A protein surface rich in glycine and alanine offers few side chains to grip, and when lysines and arginines border it, a partner has to reconcile close nonpolar packing with charge. Such was the problem posed by this largely helical site on a high-potential cytochrome c from Stappiaceae.

The target sequence: MKYGFKLVCALGFVAVAGMSTSVADGHFDNAIKARKAVMTLYAWNLGQLGAMAKGEIEYNAEAAEIAAENIRILATMNNGAVWPQGSDSTALPGKTRAKVEAWTTYPESAEISKTLATAAIAMSEAAGTGLEGVRANIGAIGGACKECHTKFRESE

The starting design, a 64-residue minibinder: MTLDELDEMFEPVMKRRKRRLKEKKARGEKVNENNSVDGLTPEDAELLFDLMEKIAKAMARDHF

A model of the two together, with the target as the first chain:
């Protein structure tokens, strides 16, 4: 009765398989590119707050609030899809620096993610209230970033 | 400076902070562990802020 569905499913699978052959290799490439973009956005927004905290640029409450809110969004959005299992540096040498331990020690990596989210929420609540709010909250963000980097990123 | 080198510079600042907060607590002084500058000398606070800016810039180069 729905033999056209069977044929369409078969053609769909062939098209998906052809696209999957190209996209399976590109699927990990695209996910890795996406998580690198997430890190670049962290770097940009944290850089604005760091420059204000250091006194390199003048504190601006609106700019600080925006940067902190962006970090909160990045830290609390669901990033799981850009960290697919098998996209580690052992499986994909030269393509990523993410150690397999980011996946195999899941409770620990998840705890660091929670620490970052908590610090980002605190910063988002305080950054617009004055330079003091930025300075008070930036170290907790830095600590979470460092802990993840030292544990789960390949060193040079 | 690489991100790894900057992360290594960050650690001793945080260790000194932790020690000073423990000493403050032992003296009965109020401690706010959620305030990044509590437990920092003015010199260590300036170092923390300098490191945070440098770390952010290095993160743009040193990705996962």
């Amino acid at each position: 009765m729905k033999y056209g569905f069977k044929l369409v499913c078969a053609l769909g699978f062939v098209a998906v398989a052809g696209m999957s052959t190209s996209v399976a290799d590109g699927h990990f490439d695209n996910a890795i590119k996406a998580r690198k973009a997430v890190m670049t956005l962290y770097a940009w927004n944290l850089g604005q707050l760091g420059a204000m905290a250091k006194g390199e640029i003048e504190y601006n409450a609106e700019a600080a609030e925006i940067a902190a809110e962006n970090i909160r969004i990045l830290a609390t959005m669901n990033n799981g899809a850009v960290w697919p299992q098998g996209s580690d540096s052992t499986a994909l040498p030269g393509k990523t620096r993410a150690k397999v331990e980011a996946w195999t020690t899941y409770p620990e990596s998840a705890e660091i993610s929670k620490t970052l989210a908590t610090a980002a929420i605190a910063m988002s609540e305080a950054a617009g209230t004055g330079l003091e709010g930025v300075r008070a909250n930036i170290g907790a963000i830095g600590g979470a970033c460092k802990e993840c980097h030292t544990k789960f990123r390949e060193s040079e | 400076m690489t991100l790894d080198e900057l992360d290594e510079m960050f650690e001793p600042v945080m260790k000194r902070r932790k020690r000073r907060l423990k000493e403050k607590k032992a003296r009965g002084e109020k401690v706010n562990e959620n305030n990044s500058v509590d437990g920092l000398t003015p010199e260590d606070a300036e170092l923390l802020f300098d490191l945070m800016e440098k770390i952010a810039k290095a993160m743009a180069r040193d990705h996962f």

Every structure here was computed, and every verdict on binding is a prediction from a modelled interface, not a measurement. Each mutant was made from, and compared with, the best design up to that point, called the working design.

The first mutant, F49E+M52F, was predicted to come out far behind the starting design. The binder's F49 had lain against target A53, K54, R135 and I138, and its M52 against L46, I138 and G142. The mutant found no reliable pose. A carboxylate in place of a packed ring, or a rigid ring in place of a flexible methionine, could each have spoiled that fit.

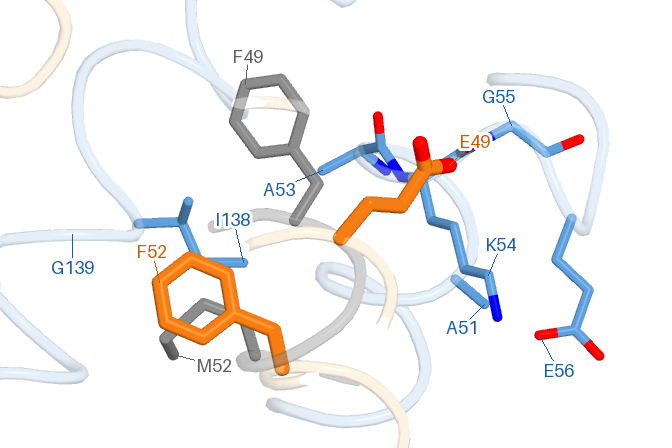
F49E+M52F laid onto the earlier pose near target A53, K54 and I138, with old side chains gray, new ones orange and target residues blue. Here and below, any dashes link polar atoms that lie close in one sampled model; a bond that most other predictions lack is treated as absent in the text.

Carrying F49L+M52R, the binder was expected to attach far less firmly. Again the model could not place it with confidence. Leucine kept position 49 nonpolar but offered less surface, while arginine brought a charge to a position that had faced the target's hydrophobic L46 and I138.

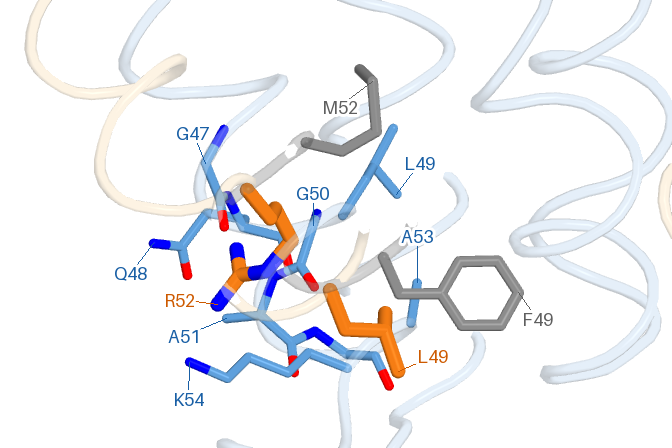
F49L+M52R laid onto the earlier pose near target G50, A53 and K54.

The model indicated that D4Q+H63E weakened the interface. The binder's D4 had formed salt bridges with target R97 and R153 and a hydrogen bond to the E156 backbone, whereas neutral glutamine only grazed S155. At binder position 63, glutamate kept histidine's contact with target K36 but lost its hydrogen bond to T40. Losing the charge pairs was a plausible cause.

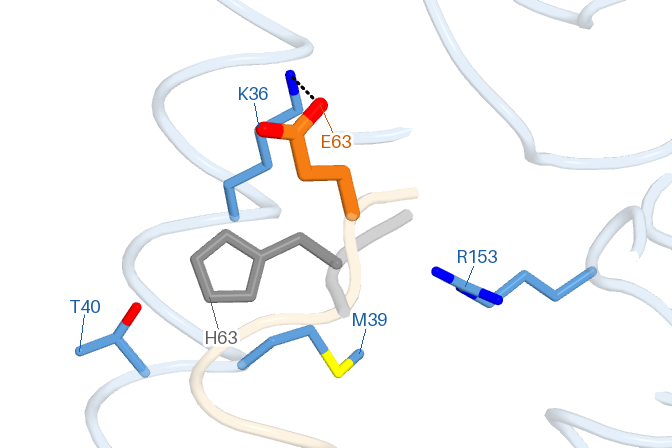
H63E with target K36, M39, T40 and R153.

With V37I+H63I applied, predicted binding went down. The binder's I37 rested on target R135 as valine had, so the extra carbon found no new partner. Its I63 still touched target K36 but could not hydrogen-bond to T40, and its D4 lost the bridge to R97. Neither substitution was tested alone.

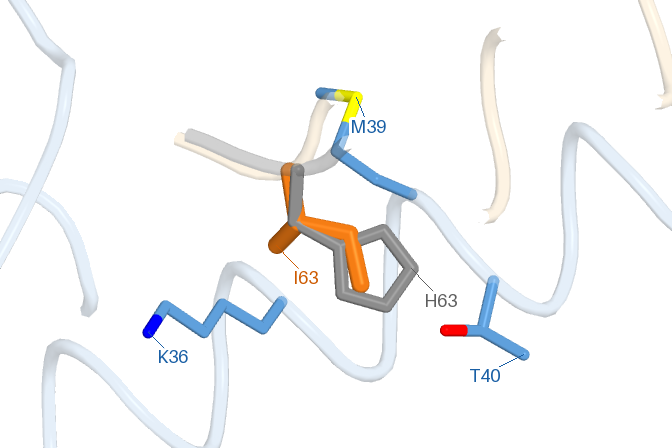
H63I with target K36, M39 and T40.

Introducing P12A+E53D raised the predicted affinity, and this mutant became the working design. Binder position 12 had no lasting target contact either way, though alanine generally suits a helix better than proline. The shorter D53 kept the salt bridge to target K54 and the contact with G50, gave up A51, and remained near the like-charged E56. The binder's K57 now paired with target E56, while also approaching K54, and its D4 let go of R97. A steadier first helix or rearranged charges may have helped.

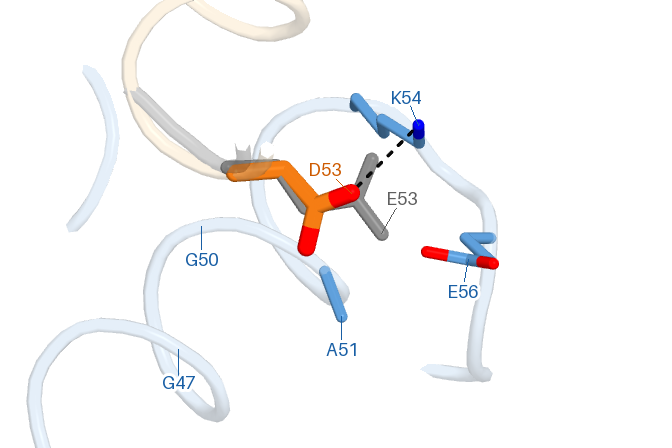
E53D with target G50, A51, K54 and E56.

The complex bearing F49L+D53F was likely far looser than that of the working design, and no trustworthy pose emerged. The substitutions removed both the ring that lay against target A53, K54, R135 and I138 and an acid paired with K54. Leucine at binder position 49 had now appeared in two heavy losses, though never by itself.

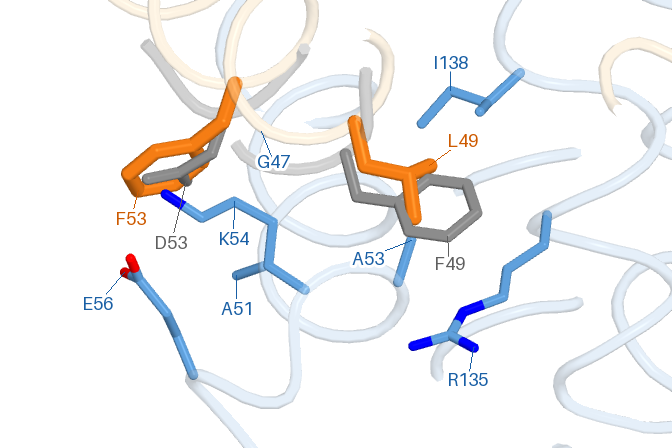
F49L+D53F with target A53, K54, E56, R135 and I138.

F49Y+H63F was predicted to finish about level with the working design, and was not carried forward. Tyrosine kept the contacts with target A53, K54 and R135, losing I138. The binder's F63 left target K36 and T40 for M39, H149 and R153. This suggested that another aromatic ring could serve at binder position 49 and that the T40 hydrogen bond was replaceable, although a gain and a loss may have cancelled.

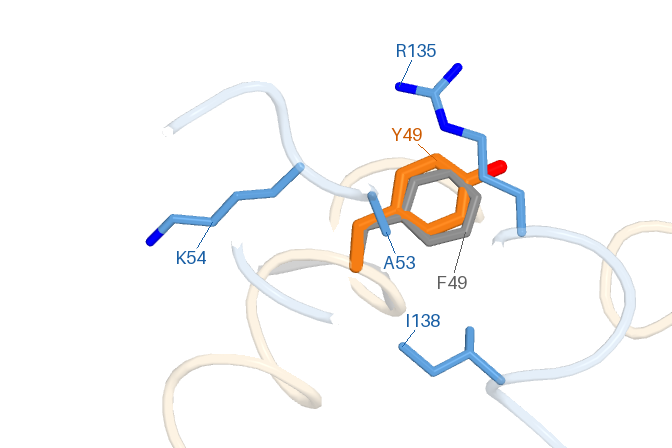
F49Y with target A53, K54, R135 and I138.

With L48K+M59Q on board, the binder was expected to hold much less firmly. Its L48 had covered target G139, and its M59 had nestled against Y42, A43 and H149. The mutant had no dependable pose. Both substitutions put polar groups where nonpolar ones had packed, and the cost of stripping water from them may have gone unrepaid.

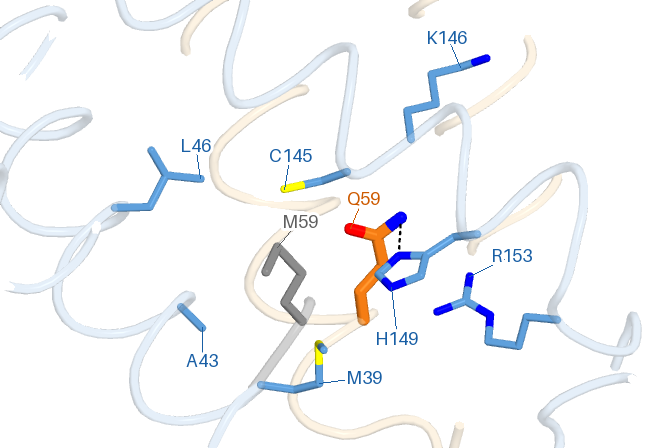
M59Q with target A43, L46 and H149.

According to the model, D53E+A56I greatly weakened the interface. The restored glutamate still bridged to target K54 but lost G50. The binder's A56 had touched only target L46, while isoleucine also reached A43 and G47. Farther away, the binder's D4 lost its links to target R153 and E156. More contact at position 56 evidently did not ensure a better fit, and the bulk may have shifted the binder.

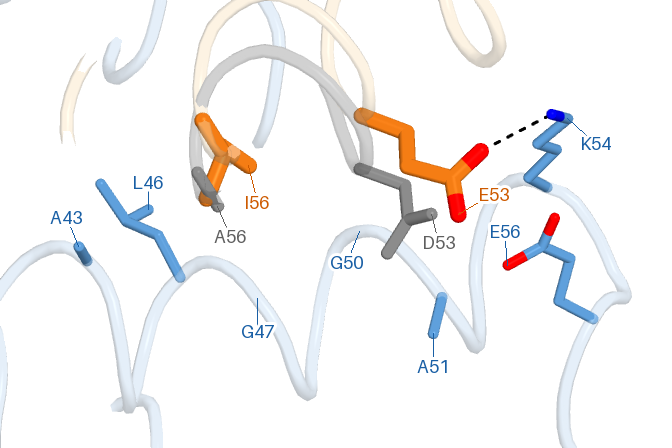
D53E+A56I with target A43, L46, G47, G50 and K54.

When A56V+D62S was applied, predicted binding fell steeply. Valine, like isoleucine, reached target A43 and G47 as well as L46, and such β-branched residues also favor helices less than alanine does. The binder's D62 had by now formed a salt bridge with target R153, whereas serine made no persistent contact. Crowding and the lost charge pair could both have contributed.

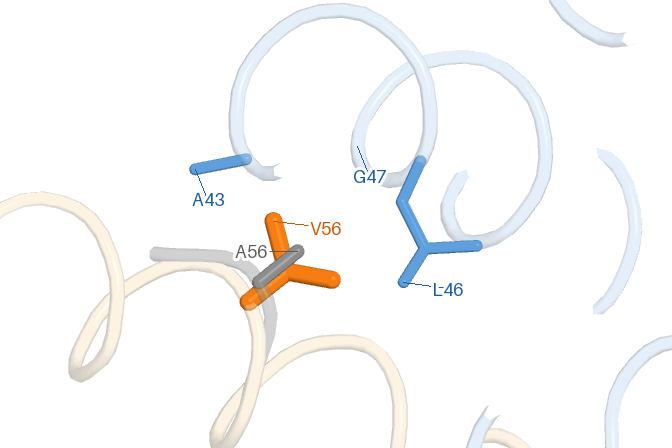
A56V with target A43, L46 and G47.

Introducing D7G+L48Q sharply lowered the predicted affinity. The binder's D7 had rested on target K146 and its L48 on G139, and both replacements barely reached those partners. Glycine probably also loosened the first helix. This was the second large loss involving a polar residue at binder position 48, consistent with a preference for a nonpolar cover over the target's glycine.

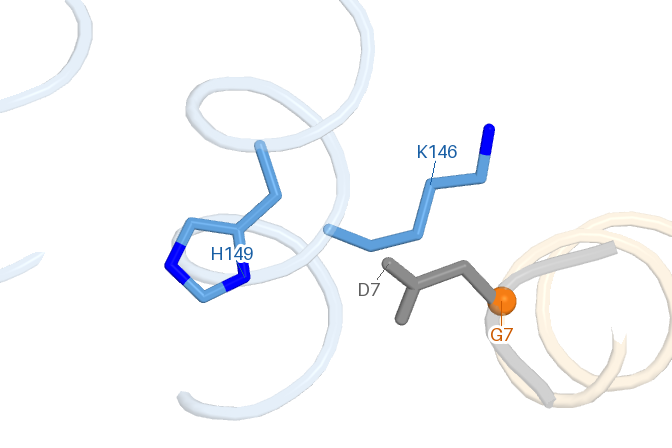
D7G with target K146 and H149.

The complex with S36L+D62S was likely much looser, and the model settled on no convincing pose. The binder's loop residue S36 had hydrogen-bonded to the backbone of target A136 and G139, besides making a backbone-to-backbone bond with A136. Leucine had no hydroxyl to offer, and the bridge from binder D62 to target R153 was again removed.

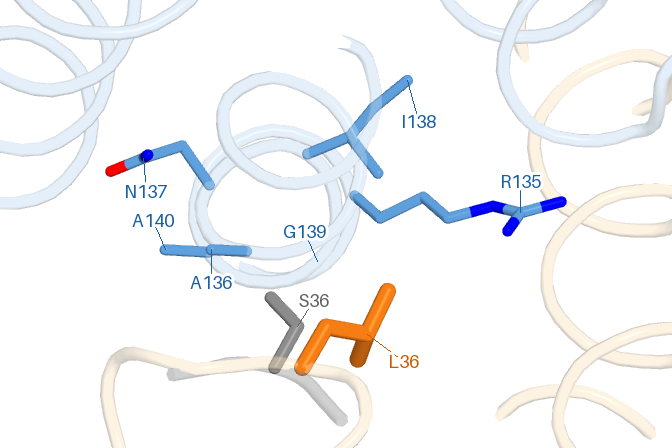
S36L with target A136, G139 and A140.

D4W+S36F was predicted to trail the working design by a wide margin. Tryptophan made no stable contact, forfeiting the binder's salt bridge to target R153 and hydrogen bond to E156. The binder's F36 kept the backbone-to-backbone bond with target A136 and lay on G139 and A140, but serine's other hydrogen bonds were gone. Large rings appeared to be poor replacements for these small polar anchors.

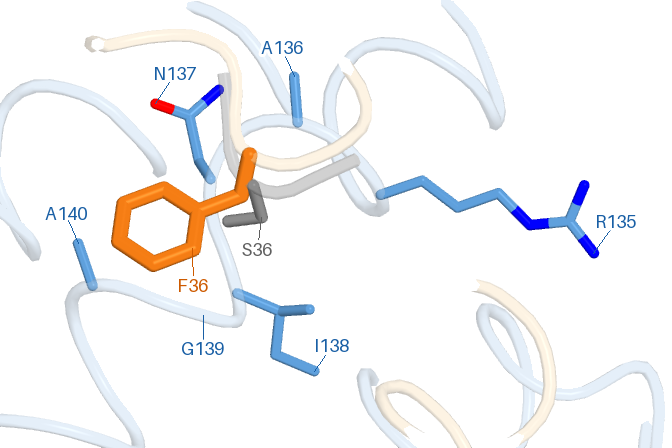
S36F with target A136, G139 and A140.

Bearing D7Y+K57Q, the binder was expected to attach more firmly, and this mutant became the working design. Where aspartate had touched only target K146, tyrosine spread across C145, K146, H149 and T150 and hydrogen-bonded to H149, using both its broad ring and its polar character. The binder's Q57 had no steady contact, so the bridge to target E56 and the repulsion from K54 vanished together. The binder's F64 also gained target C148, while its L3 lost H149. Tyrosine was the more evident explanation, but its share was not isolated.

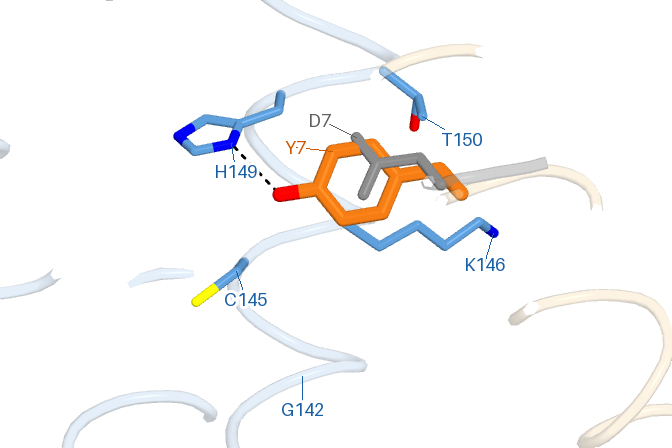
D7Y with target C145, K146, H149 and T150.

The model indicated that D4S+A56L severely weakened the interface. Serine traded the salt bridge with target R153 for hydrogen bonds to E156. Leucine added target G47 to alanine's contact with L46, while the binder's L3, Y7 and L48 lost target R153, C145 and G139, respectively. Because leucine is a good helix former, size now seemed a better common explanation than branching for the losses involving binder position 56.

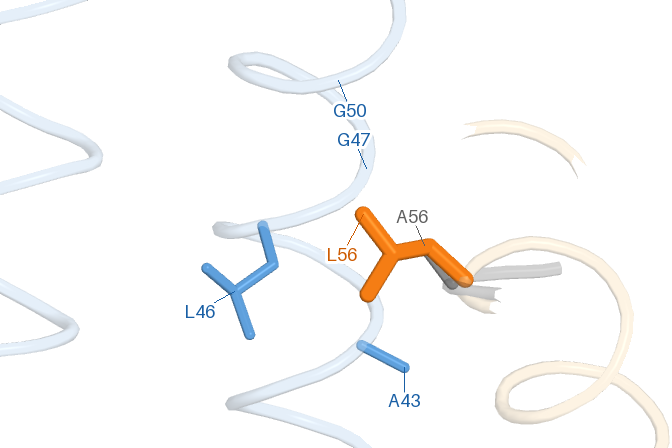
A56L with target A43, L46, G47 and G50.

With D4S+N35H in place, predicted binding declined. Serine again lost the bridge to target R153, this time just brushing S155. The binder's H35 lay on target A136 as asparagine had, and its F64 lost contact with C148 and a backbone bond to A98. The drop was smaller than with D4S+A56L, hinting that leucine had added a penalty of its own.

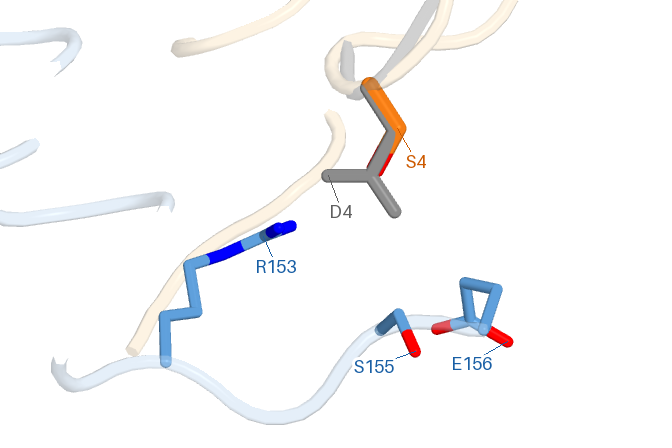
D4S with target R153, S155 and E156.

The best design overall therefore carried D7Y+P12A+E53D+K57Q. It was predicted to bind far better than the starting design, with a confidently modelled interface.

Its sequence: MTLDELYEMFEAVMKRRKRRLKEKKARGEKVNENNSVDGLTPEDAELLFDLMDKIAQAMARDHF

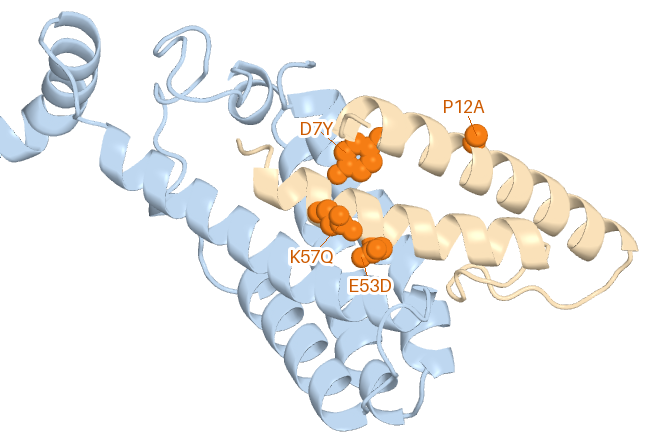
The final complex, with the target pale blue, the binder pale orange and the side chains that differ from the start as orange spheres.

Since substitutions always came in pairs, the lessons for single positions remained inferences. The predictions favored a nonpolar core on the binder's second helix: an aromatic ring at 49 against target A53, K54 and R135, leucine at 48 over G139, methionine at 52 against L46 and I138, and methionine at 59 against Y42, A43 and H149. They favored a small alanine at binder position 56, facing target L46. On the first helix they favored tyrosine at 7, lying across target H149 and its neighbors, and alanine over proline at 12. The binder's terminal F64, never varied, made extensive contacts, including target M39, W83 and H149.

Around that core, the predictions favored serine at binder position 36 for the backbone of target A136 and G139, aspartates at 4 and 62 for the target's arginines, and aspartate at 53 for its K54, with neutral glutamine at 57. Binder position 63 appeared to accept either histidine or phenylalanine. The changes to avoid were polar or charged groups in the core, added bulk at binder positions 36 and 56, glycine at 7, and removal of the acids facing target R153 and K54.